# Reading a nanobody interface on a viral Rpb5-like protein

The surface covered by the binder ran from the target's N-terminal helix, past a neighbouring loop, to a patch of helices, strands and loops nearer its C-terminus. The target was an RNA polymerase subunit H/Rpb5 C-terminal domain-containing protein from a viral metagenome, possibly one domain of the full protein, and the binder was a 124-residue nanobody. All structures and outcomes here were computed, so they are predictions that no measurement has verified.

Target sequence: MDSNNSYIKQLYTARNNIISYLKNNGYDCEEFDHFCIEEINIMKNTDELSFMVSNTLGEKCYIKYVIDESYKHNVLKKTNFPGIIYDIFVDPDKKVLGKKDTLLIITTNYSEDSMHQIIKSAWEIDNHFIVLFTLAHLQINILNHSYVPKHIKLTDDEKMEFLKTYNVNETQIPEISRFDPVARAICLKPNDVCKIIRYDKISFNNDYYRICVS

Starting nanobody: QVQLVESGGGLVQAGDSLRVSCAGSGFTDGLLYMGWFRQAPGKEREFVASIFLNGGTLYADSVRGRFTISRDNAESMMYLQMNSLKPEDTAVYYCAAEELIVTPGGSVRFTLYWGQGTQVTVSS

Residues are numbered sequentially along each chain, without an antibody numbering scheme. At the start, the binder's CDR2 loop lay against target S6, Y7, Q10, A136 and Q139, with the framework beside target Y71 and H73. CDR1 and CDR3 shared target H137, I140, H145 and Y147, and CDR3 reached on to target D180, P181 and R210. Each mutant was made from, and compared with, the best design up to that point, called the working design.

## 1. F52P and G56L

Were the binder to take on F52P and G56L in CDR2, the predicted result would be a loss of binding. Binder F52 had rested against target Q10, A136 and Q139, whereas proline only grazed Q10. The new leucine reached target S6 and K9. Losing the ring's broad surface may have outweighed that gain, but the edits were not tested separately. Both were dropped.

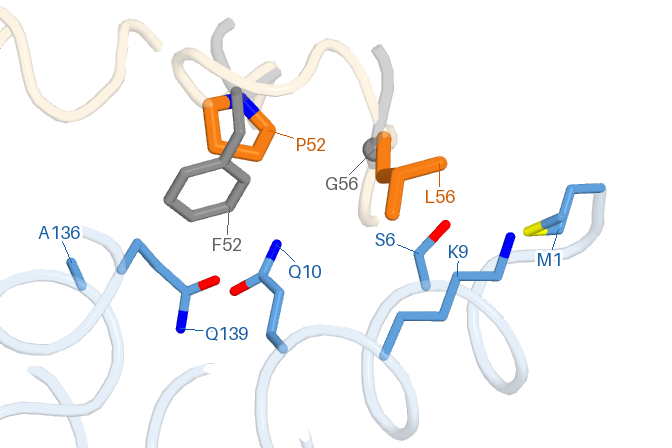
Binder edits F52P and G56L near target S6, K9, Q10, A136 and Q139, with old side chains in gray, new ones in orange and target residues in blue. Throughout, dashed lines are the polar contacts of just the one model drawn; only those that persist from model to model count as bonds in the text.

## 2. L53F

With L53F in CDR2, the binder was expected to bind more tightly. Neither leucine nor phenylalanine made a lasting contact with the target in this comparison, so the contacts did not explain the gain. L53F entered the working design.

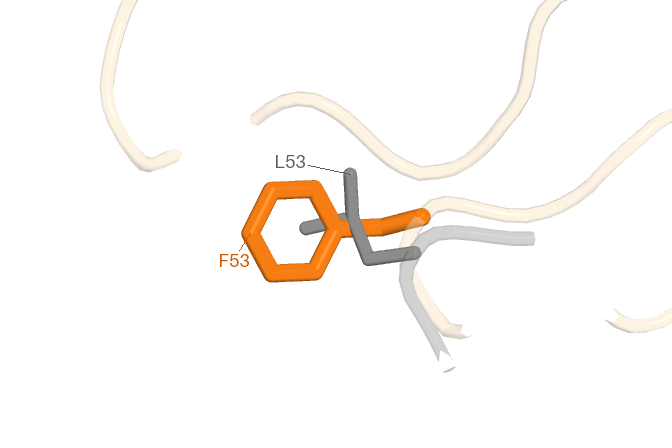
Binder edit L53F, with no target residue close enough to be drawn.

## 3. F52L

Per the model, F52L in CDR2 probably left recognition of the target intact. Leucine kept the contacts with target Q10 and Q139 but lost A136, while binder F53 settled against target I140. A sizeable hydrophobic side chain seemed sufficient here, even without a ring. The working design kept F52.

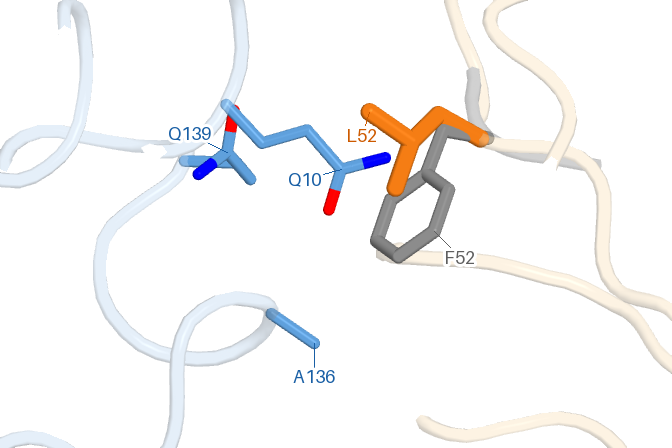
Binder edit F52L beside target Q10, A136 and Q139.

## 4. Y33K and G56R

As far as binding the target went, Y33K in CDR1 with G56R in CDR2 was predicted to be highly detrimental. Binder Y33 had hydrogen-bonded to target N109 and lain against A136, while binder G56 had only brushed target S6. The mutant could not be placed reliably on the target, so its contacts were unknown. Either long, positively charged side chain could have been responsible, and neither was kept.

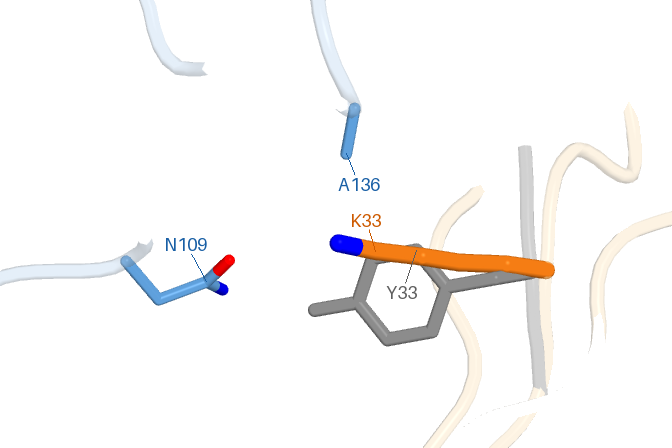
Binder edit Y33K near target N109 and A136, with the mutant laid onto the earlier design's pose.

## 5. L58N

For L58N in CDR2, the model indicated impaired binding to the target. Leucine had nestled against target Y7, Q10 and Y71. Asparagine retained Y71 and hydrogen-bonded to Q10 but gave up Y7, and binder F47 lost target H73. In this background, a polar amide seemed a poor exchange for hydrophobic contact with the tyrosines. L58 stayed.

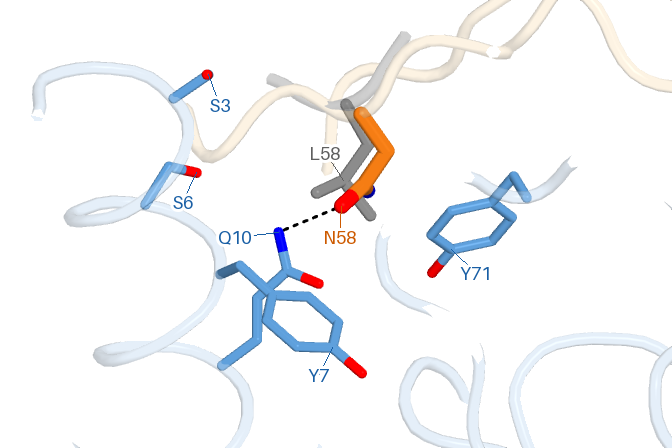
Binder edit L58N among target S3, S6, Y7, Q10 and Y71.

## 6. G30S

Were the binder to take on G30S in CDR1, the expected result would be essentially no change in binding. Glycine had scarcely reached target H145, and serine formed a hydrogen bond to it. Such a bond may merely replace one made to water. The edit was not carried forward.

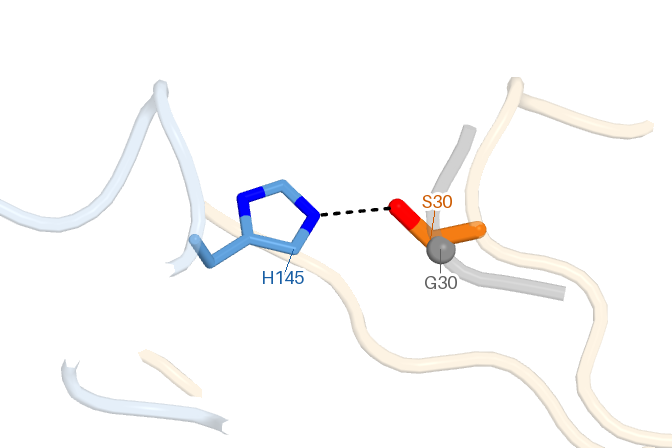
Binder edit G30S beside target H145.

## 7. V108S

With V108S in CDR3, the binder was expected to bind more tightly. Valine had touched target V148, P181 and V182, with its backbone hydrogen-bonded to D180. Serine kept the backbone bond and the P181 contact, and added a side-chain hydrogen bond to D180. A hydroxyl is a good partner for a carboxylate, and this pairing probably outweighed the lost hydrophobic contacts. V108S joined the working design.

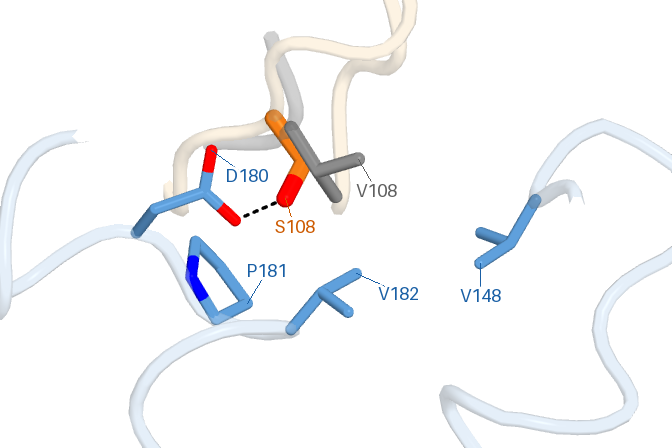
Binder edit V108S near target V148, D180, P181 and V182.

## 8. E98Y

Per the model, E98Y in CDR3 probably impaired recognition of the target severely. Glutamate had hydrogen-bonded to target H137. Tyrosine did so too, and also leaned on A136 and H137. However, binder L32 lost target H137, and framework residues F37 and F47 lost target H73 and Y71, respectively. The bulky ring may have displaced its neighbours, or the negative charge may have mattered. E98 stayed.

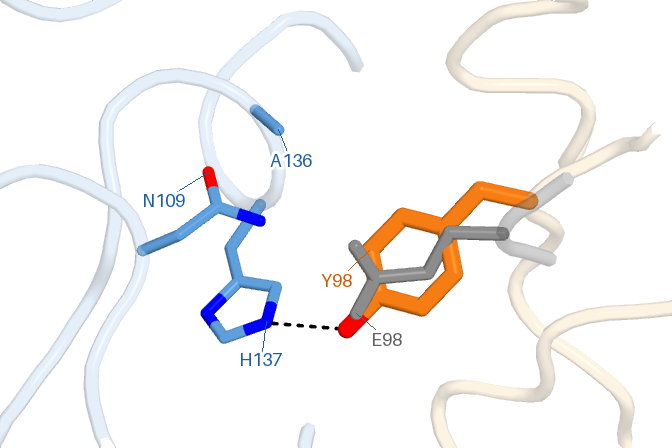
Binder edit E98Y near target N109, A136 and H137.

## 9. D29G and L58N

As far as binding the target went, D29G in CDR1 with L58N in CDR2 was predicted to be neutral. Glycine gave up the aspartate's hydrogen bond and close contact with target Y147. Asparagine again lost target Y7, kept Y71 and bonded to Q10, while binder N54 gained a hydrogen bond to target Q139. The earlier cost of L58N was not evident, perhaps because D29G or the intervening V108S offset it. Neither edit was adopted.

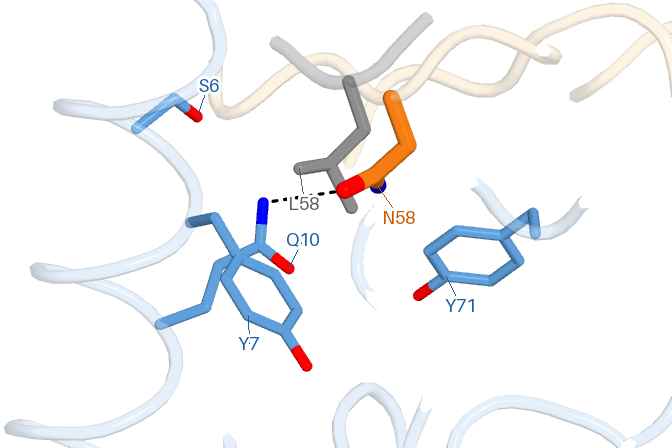
Binder edit L58N among target S6, Y7, Q10 and Y71.

## 10. S107Q

For S107Q in CDR3, the model indicated essentially unaltered binding to the target. Serine had only skimmed target D180. The longer glutamine hydrogen-bonded to the backbone of target E175 and lay against R210. Immobilizing a flexible side chain has a cost, which may have cancelled these gains. The working design was unchanged.

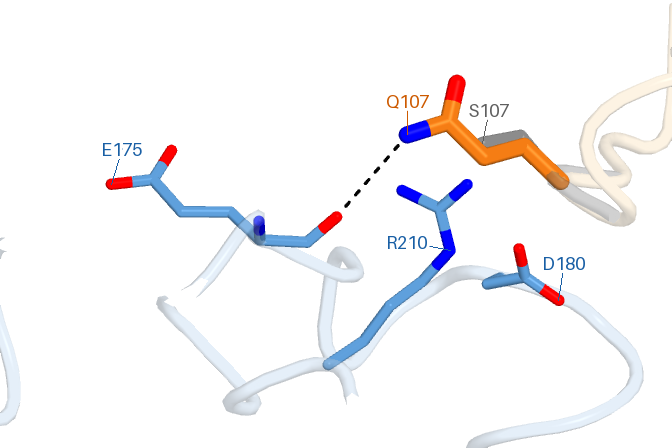
Binder edit S107Q near target E175, D180 and R210.

## 11. L32F

Were the binder to take on L32F in CDR1, the predicted result would be weaker binding. Leucine had sat against target H137 and I140. Phenylalanine kept both and reached A136, but binder Y33 lost its own contact with that alanine. The larger ring seemed to compete with its neighbour for space. L32 was retained.

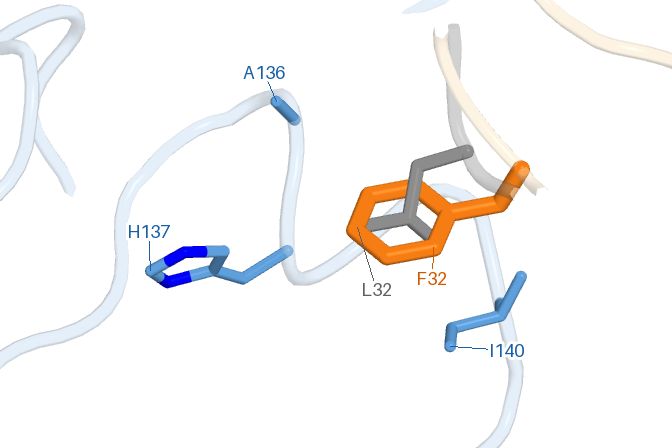
Binder edit L32F against target A136, H137 and I140.

## 12. N54T and S107T

With N54T in CDR2 and S107T in CDR3, the binder was expected to bind more tightly. Position 54 had no stable target contact before or after, although binder F53 gained one with target Q139. At position 107, threonine rested on target I176 and R210, where serine had merely brushed D180. Its extra methyl group plausibly added hydrophobic contact with little flexibility to lose, but neither edit could be credited alone. Both entered the working design.

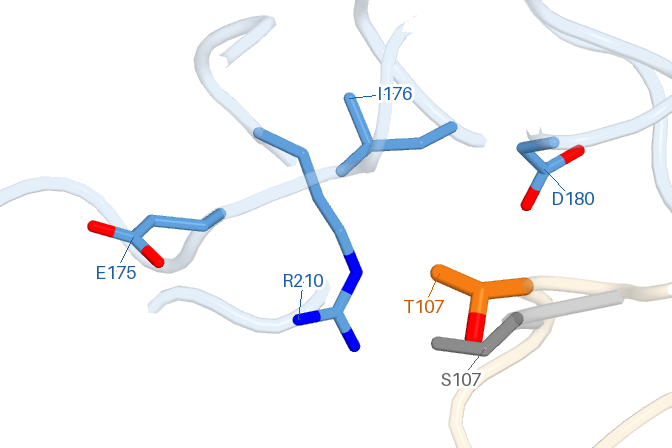
Binder edit S107T near target E175, I176, D180 and R210.

## 13. L58F

Per the model, L58F in CDR2 probably impaired recognition of the target. Phenylalanine preserved leucine's contacts with target S6, Y7 and Y71 and added Q10, but the binder shifted on the target. Binder D61 lost its hydrogen bond to target S70, and binder E98 came near the like-charged target E112. The ring was perhaps too large for this site, and L58 stayed.

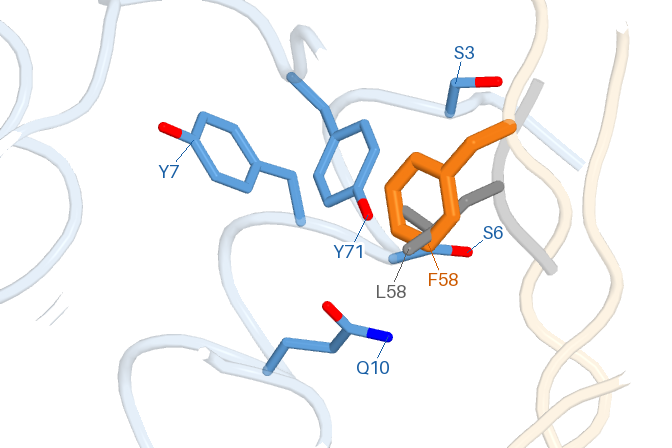
Binder edit L58F among target S3, S6, Y7, Q10 and Y71.

## 14. R109Y

As far as binding the target went, R109Y in CDR3 was predicted to be strongly detrimental. Both side chains made only glancing contact with target P181, so local contacts did not explain the loss. The binder moved, its Y33 lost the hydrogen bond to target N109, and its D61 approached target D68, another negative charge. The arginine may have supported the loop's shape or the charge balance, and it was kept.

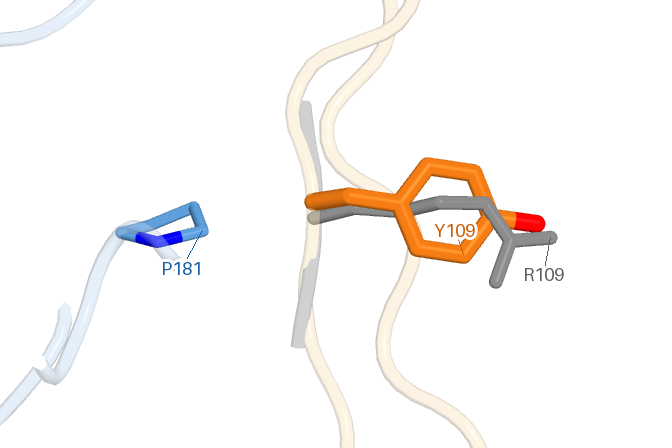
Binder edit R109Y near target P181.

## 15. Y33T and F52S

For Y33T in CDR1 with F52S in CDR2, the model indicated greatly impaired binding to the target. Both original rings had touched target A136, with binder Y33 also bonding to target N109 and binder F52 covering target Q10 and Q139. No dependable placement emerged for the mutant. Small polar side chains probably left too much of this surface uncovered, though each edit's share was unknown. Both were discarded.

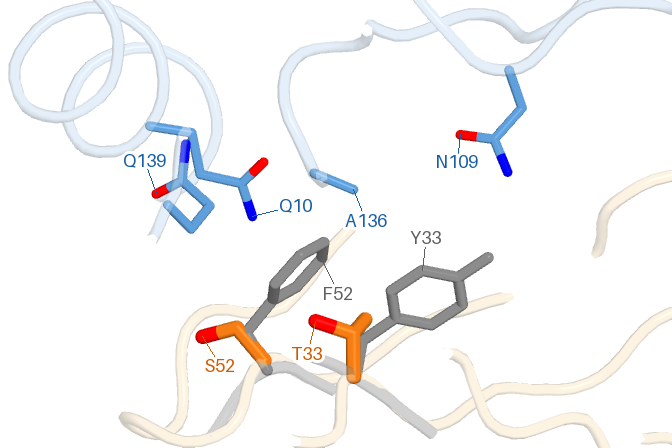
Binder edits Y33T and F52S near target Q10, N109, A136 and Q139, with the mutant laid onto the earlier design's pose.

## 16. S108P

Were the binder to take on S108P in CDR3, the predicted result would be a large loss of binding. Proline touched target V148, P181 and V182, as valine once had, but both the backbone and side-chain hydrogen bonds to D180 vanished and the binder changed position. Proline lacks a backbone NH as well as a hydroxyl, which probably explained why it failed where valine had been tolerated. S108 stayed.

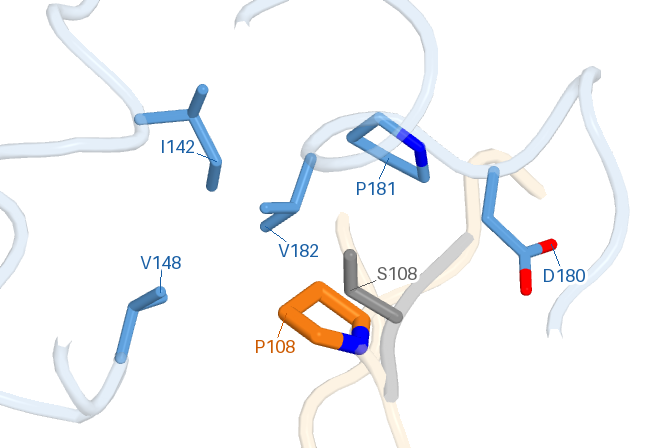
Binder edit S108P near target I142, V148, D180, P181 and V182.

## 17. Y33F and T57S

With Y33F in CDR1 and T57S in CDR2, the binder was expected to bind less tightly. Phenylalanine still lay on target A136 but could not hydrogen-bond to N109. Serine preserved threonine's backbone bond to target S6, while binder F53 lost target Q139 and I140. The missing tyrosine hydroxyl was a plausible cause, though T57S could have contributed. Neither edit was kept.

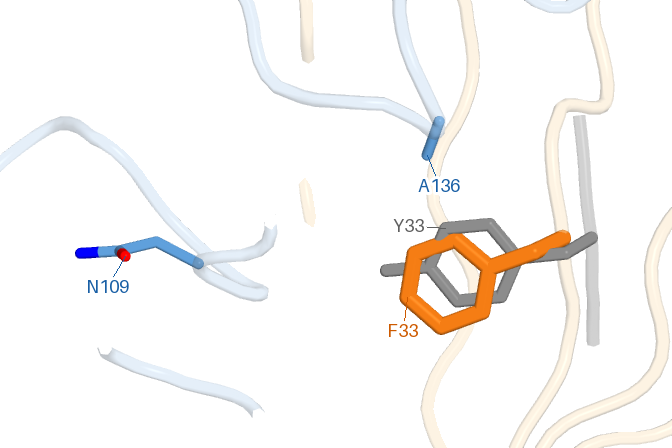
Binder edit Y33F beside target N109 and A136.

## 18. G105E and S108G

Per the model, G105E with S108G, both in CDR3, probably impaired recognition of the target. Glutamate kept the backbone hydrogen bond to target R210 but formed no salt bridge. Glycine at 108 kept the backbone bond to target D180 while losing the side-chain bond and the P181 contact. The binder shifted, and its L32 left target H137 and I140. Removing the serine side chain may have loosened the loop, but its effect was not isolated. Both edits were dropped.

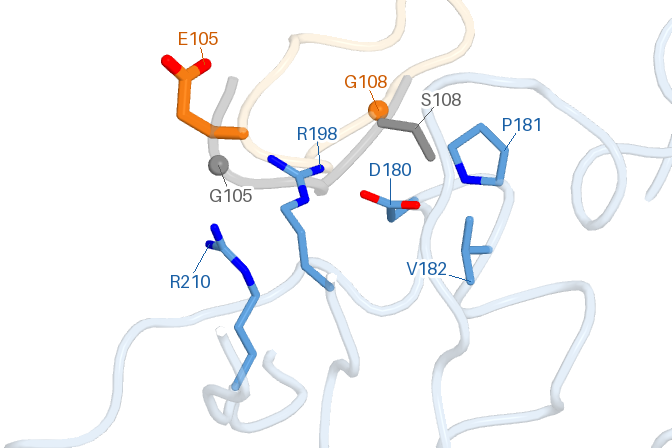
Binder edits G105E and S108G near target D180, P181, V182, R198 and R210.

## The final design

The best design overall was mutant 12, carrying L53F, N54T, S107T and V108S. It was predicted to bind far better than the starting nanobody, and its interface was modelled with confidence.

Final nanobody: QVQLVESGGGLVQAGDSLRVSCAGSGFTDGLLYMGWFRQAPGKEREFVASIFFTGGTLYADSVRGRFTISRDNAESMMYLQMNSLKPEDTAVYYCAAEELIVTPGGTSRFTLYWGQGTQVTVSS

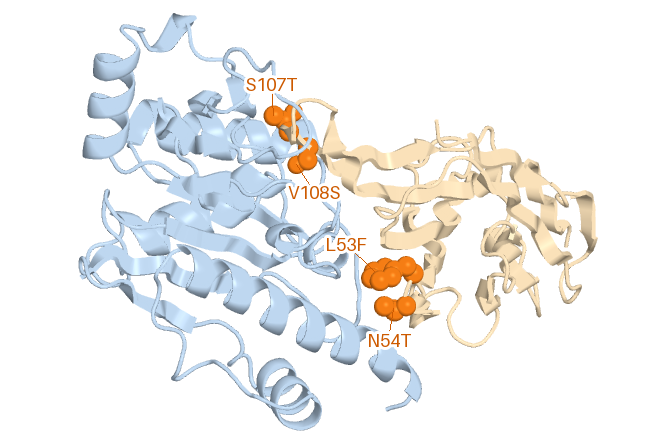
The whole final complex, with the target in pale blue, the binder in pale orange and the side chains that differ from the start as orange spheres.

## What this target wants from a binder

In CDR3, the predictions favored serine at 108, holding target D180 through both backbone and side chain, and glutamate at 98, facing target H137. Threonine at 107, against target I176 and R210, was favored together with threonine at 54. Binder L100, V102 and F110 supplied hydrophobic contact across target I140, Y147 and P181, but were never varied.

In CDR1 and CDR2, the predictions favored leucine at 32, against target H137 and I140, and at 58, against target Y7 and Y71. Position 52 accepted phenylalanine or leucine over target Q10 and Q139, and 53 preferred phenylalanine, which ended up against target Q139 and I140. Tyrosine at 33, spanning target N109 and A136, appeared worth keeping, although it was only ever replaced alongside another edit.

The predictions argued against proline at binder position 108, tyrosine at 98 or 109, and phenylalanine at 32 or 58. An added contact often brought no predicted benefit, especially when it disturbed those the binder already had.